Scientist: An arginine on one of the target's helices lies against our nanobody's CDR2. The target is the bacterial ribonuclease VapC: MFDTDVLIWALRGNQRSAKTIDGAESLEVSIINYMELLQGGRNKNERHMIRAFLGDLGFNILPLSENIGHRAGIYMEQYSLKAELGIADALIAATAVERGLLLCTGNAKHYRNIEGVSLQVFRP

The starting nanobody, numbered sequentially along its chain, is: QVQLQESGGGLVQPGGSLRLSCAASGTNLMFKIMGWYRQAPGKERELVASIAVLGNTKYAESVEGRFTISRDNVKNTLYLQMNSLKPEDTAMYYCRDLISDSWGQGTQVTVSS

Colleague: That arginine is the target's R12. Every structure and binding effect we discuss is a prediction, not a measurement. Each candidate is compared with the parent, the best design so far.

Scientist: The binder's M30 in CDR1 rests on the target's M49, and its L98 in CDR3 on Q15. Tell me whether M30F+L98M affects binding.

Colleague: It doesn't appear to in the predictions, so the parent stays. Both new side chains keep the same partners.

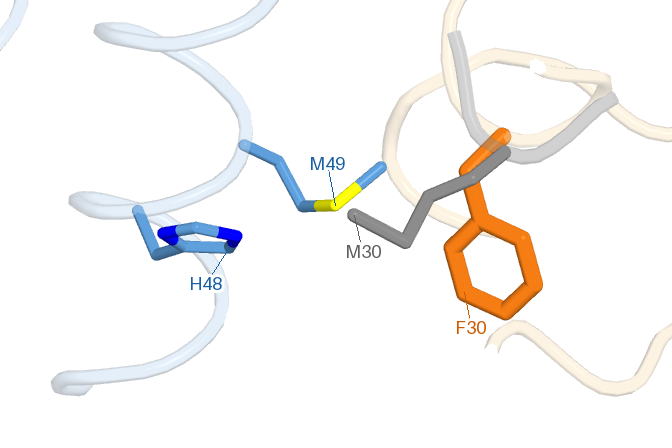
M30F near the target's H48 and M49, with the old side chain gray, the new one orange and target residues blue. In every panel, a dashed line is a polar contact in that particular model; only those that persist from model to model count as bonds in the text.

Scientist: V53 in CDR2 makes a backbone hydrogen bond with the target's L11 and touches its L11, M49 and F53. Is binding impaired by V53N?

Colleague: Yes, it's predicted to be, and no reliable pose emerges. A polar amide probably suits that greasy patch poorly.

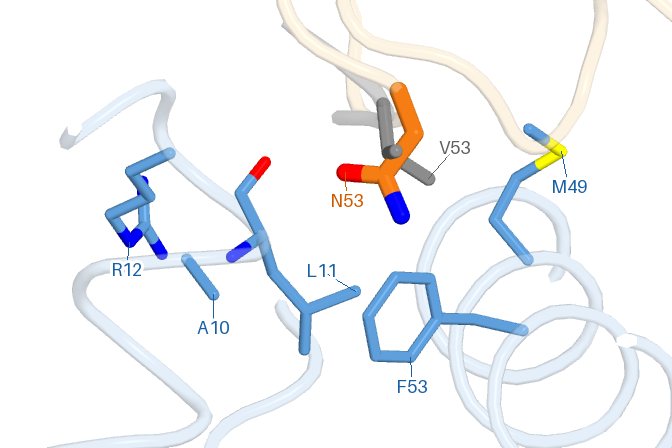
V53N laid onto the parent's pose, near the target's L11, M49 and F53.

Scientist: What's the verdict on V53L+N56Q? Besides that valine, it replaces CDR2's N56, which lies against the target's R12.

Colleague: Unfavourable, with weaker predicted binding and an uncertain pose. Leucine may be too bulky there, but glutamine could also be responsible.

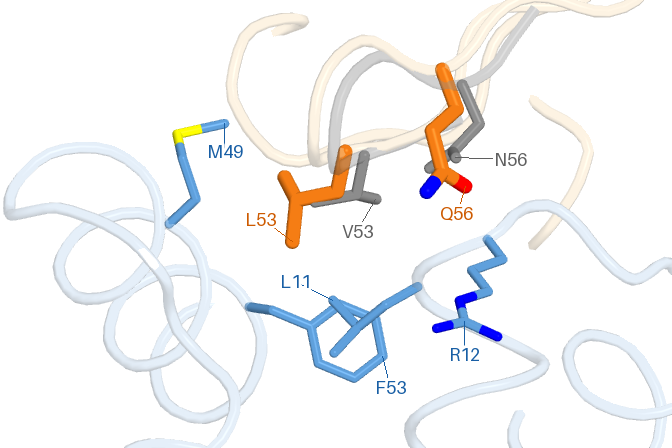
V53L+N56Q near the target's L11, R12, M49 and F53.

Scientist: I33 in CDR1 touches the target's G13. Tell me whether I33L+N56D, again changing R12's neighbour, affects binding.

Colleague: It seems to: predicted binding improves, and this becomes the parent. L33 reaches the target's Q15 as well as G13, while the binder's D56 adds a salt bridge to R12. Either could supply the gain.

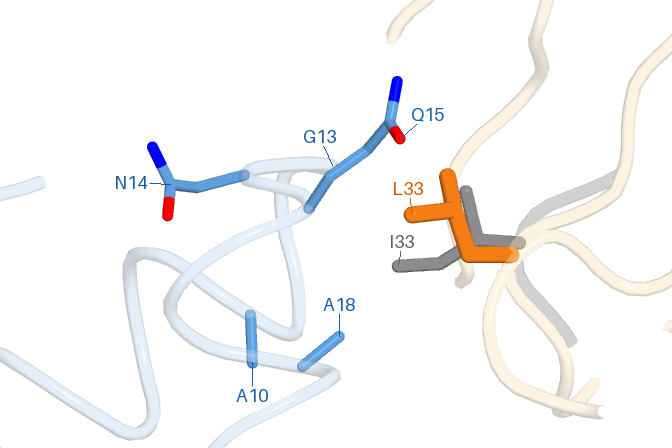
I33L near the target's G13, N14 and Q15.

Scientist: Is binding impaired by D56E, which lengthens the binder's acid paired with R12?

Colleague: Yes, in the model. Glutamate still touches R12 but loses the salt bridge, suggesting that the extra carbon misplaces the charge.

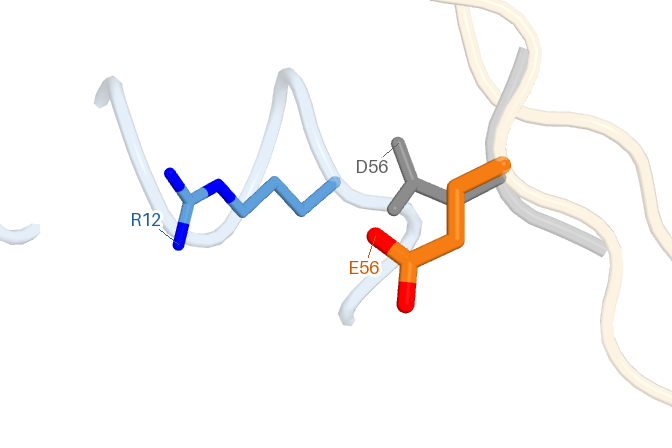
D56E beside the target's R12.

Scientist: What's the verdict on L98M alone? That leucine still rests on the target's Q15.

Colleague: Favourable: predicted binding improves greatly, giving a new parent. M98 keeps the contact and adds a backbone hydrogen bond to Q15. The binder's F31 gains the target's F53, and its D101 pairs with K19, though its R96 also nears that positive charge. Flexible methionine may let the loop settle. Earlier, M30F may have masked this, or the gain may need I33L+N56D.

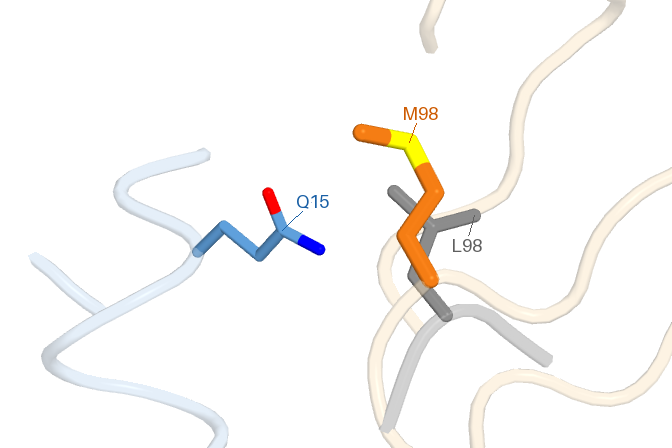
L98M beside the target's Q15.

Scientist: F31 in CDR1 covers the target's M49, A52, F53 and D56, while M98 holds Q15. Tell me whether F31R+M98S affects binding.

Colleague: It seems to: predicted binding weakens sharply. R31 forms a salt bridge with the target's D56 but leaves M49 and F53, and S98 only grazes Q15 and K19. CDR2 loses some packing too. One new charge pair apparently can't offset all that.

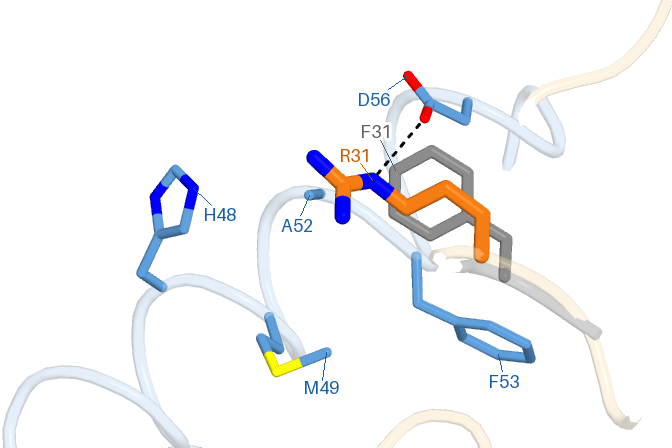
F31R near the target's M49, A52, F53 and D56.

Scientist: L54 in CDR2 bonds to the target's L11 backbone and nestles among L11, R12, E46 and I50. I99 in CDR3 touches A18 and D22. Is binding impaired by L54F+I99L?

Colleague: Yes, severely, by prediction. There's no dependable pose to explain it, though both replacements alter side-chain shape and could disturb the fit.

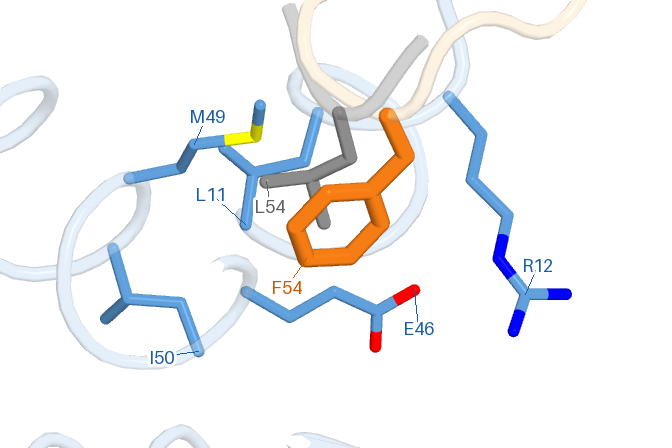
L54F near the target's L11, R12, E46 and I50.

Scientist: What's the verdict on F31I+L54I, at the ring over the target's M49 and F53 and the leucine beside L11?

Colleague: Unfavourable, with much weaker predicted binding. I31 trades the target's M49 for L57. I54 keeps the backbone bond but loses R12, and the binder's D56 stops packing there too. The binder's N28 and V53 gain contacts, apparently too little to compensate.

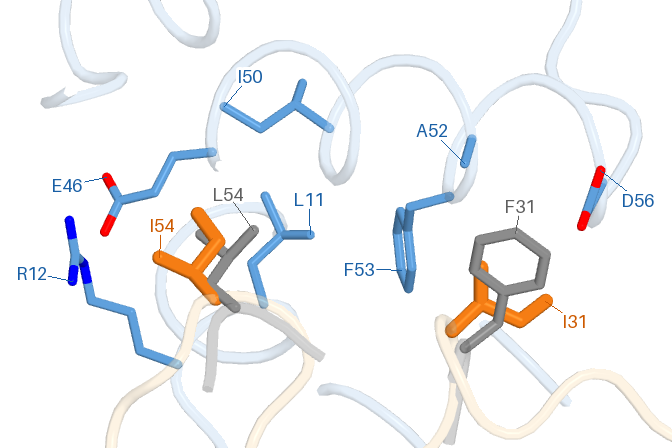
F31I+L54I near the target's L11, R12, I50, F53 and D56.

Scientist: L29 in CDR1 has no lasting target contact, and I99 lies on the target's A18 and D22. Tell me whether L29I+I99T affects binding.

Colleague: It seems to: predicted binding improves, and both carry forward. I29 stays clear, and T99 keeps the same partners. The binder's K32, which began paired with the target's D56, now bridges to D22. Smaller, polar threonine may make room for that, though I29 could act indirectly.

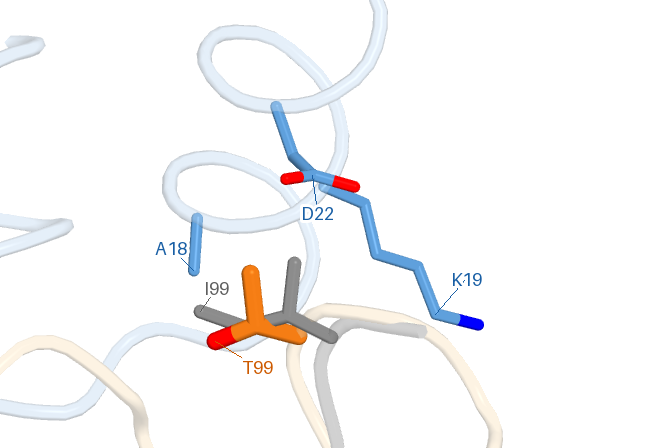
I99T near the target's A18, K19 and D22.

Scientist: Is binding impaired by F31L+L54I? The parent's F31 still spans the target's M49 to D56, and L54 sits by L11 and R12.

Colleague: Yes, heavily, in the prediction. L31 loses the target's M49. I54 picks it up, and the binder's D101 bonds to Q15, but the binder's D56 loses both packing and salt bridge with R12. Isoleucine's earlier branch may disturb CDR2, although the missing ring could matter as much.

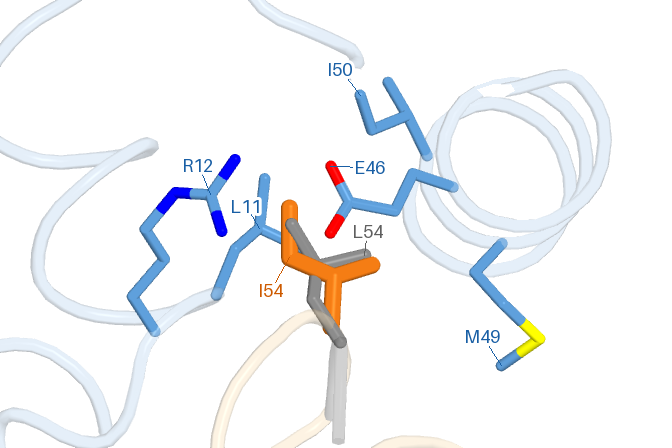
L54I near the target's L11, R12, M49 and I50.

Scientist: What's the verdict on R96S? That CDR3 arginine sits near the target's similarly charged K19.

Colleague: Neutral. Predicted binding is essentially unchanged, so R96 stays. Serine makes no stable contact, and the repulsion it removes is probably minor.

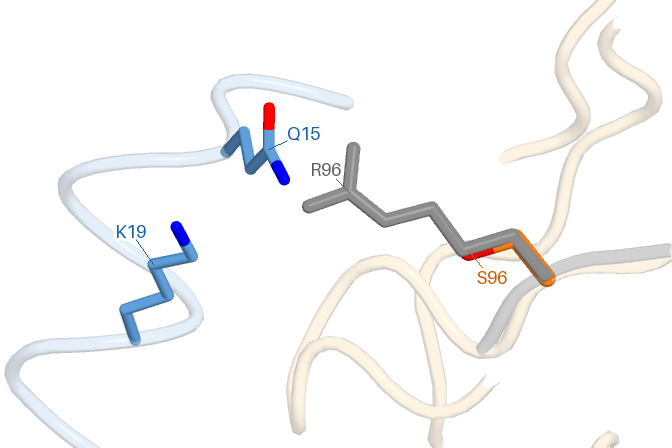
R96S near the target's Q15 and K19.

Scientist: Tell me whether R96N+T99D affects binding. It replaces that arginine and the threonine on the target's A18 and D22.

Colleague: It seems to: predicted binding drops steeply, with no trustworthy pose. Since position 96 tolerates serine, I suspect the new aspartate repels the target's D22, though it isn't tested alone.

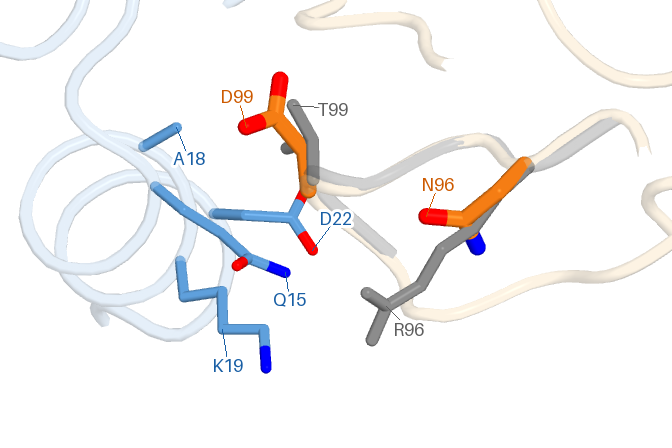
R96N+T99D laid onto the parent's pose, near the target's K19 and D22.

Scientist: Is binding impaired by F31K+L54S, replacing the ring on the target's M49 and F53 and the leucine on L11 and I50?

Colleague: Yes, it's predicted to be far weaker, and the pose is unresolved. Putting charged and polar groups at two hydrophobic contacts probably sacrifices much of the packing.

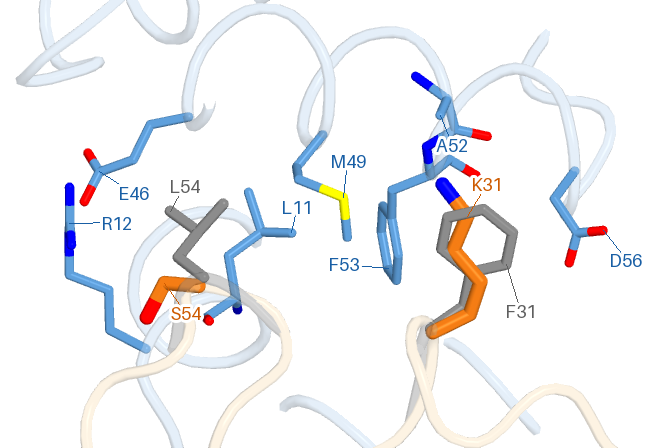
F31K+L54S laid onto the parent's pose, near the target's L11, M49 and F53.

Scientist: K32 in CDR1 pairs with the target's D22, which T99 touches along with A18. What's the verdict on K32L+T99I?

Colleague: Unfavourable, with far weaker predicted binding. L32 meets the target's A18 and F53, and I99 adds K19. But the salt bridge goes, and the binder's F31 loses the target's F53 and D56. Earlier parents carry I99, so losing lysine is the likelier main cause.

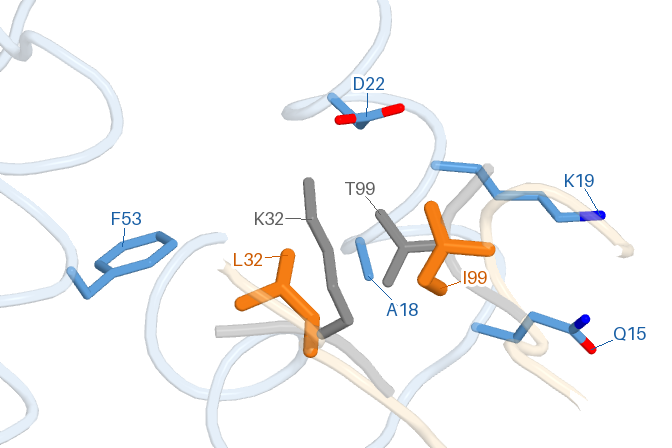
K32L+T99I near the target's A18, K19, D22 and F53.

Scientist: Tell me whether L54F alone affects binding. The leucine contacts the target's L11, R12, E46 and I50.

Colleague: It seems to: predicted binding weakens. F54 keeps those contacts and adds M49, yet the binder's D56 loses its hold on R12. That loss also accompanies L54I, suggesting that leucine's shape helps keep the neighbouring acid in place.

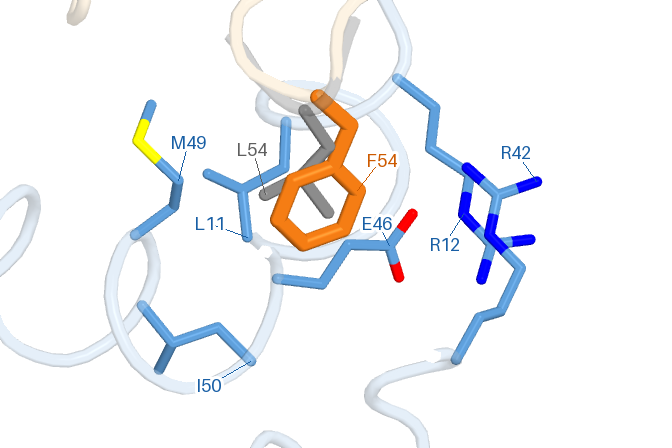
L54F near the target's L11, R12, M49 and I50.

Scientist: Is binding impaired by S100G? That CDR3 serine just brushes the target's D22.

Colleague: No, it's predicted to be preserved, and the parent stays. Glycine's contact is equally faint, so the hydroxyl probably contributes little.

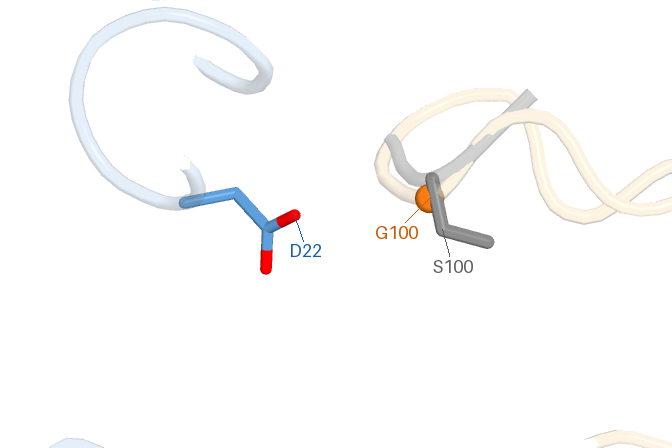
S100G beside the target's D22.

Scientist: Which design comes out best overall?

Colleague: The one carrying L29I+I33L+N56D+L98M+I99T, with a confidently modelled interface and far better predicted binding than the start: QVQLQESGGGLVQPGGSLRLSCAASGTNIMFKLMGWYRQAPGKERELVASIAVLGDTKYAESVEGRFTISRDNVKNTLYLQMNSLKPEDTAMYYCRDMTSDSWGQGTQVTVSS

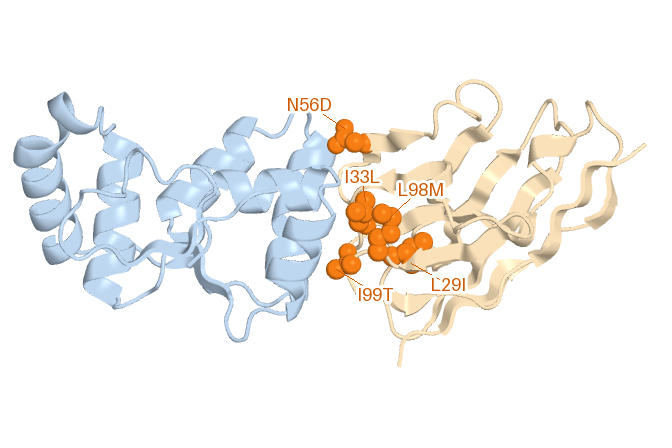
The final complex, with the target pale blue, the binder pale orange and side chains differing from the start as orange spheres.

Scientist: So what does this target want from a binder?

Colleague: The predictions favor a fitted hydrophobic centre with well-placed charges around it. In CDR2, that means V53 and L54, both bonded to the target's L11 backbone, and a short acid at 56 pairing with R12 and, in the final model, R42.

In CDR1, they favor F31 over the target's M49 and F53, K32 facing D22, and L33 on G13 and Q15, though none is tested alone. In CDR3, they favor M98 on Q15, probably threonine at 99, and D101 opposite K19. Positions 96 and 100 look more forgiving.

They argue against asparagine at binder position 53, a ring at 54 and a longer acid at 56. Paired replacements also caution against losing F31's ring or K32's charge, reshaping L54, or placing an acid beside the target's D22.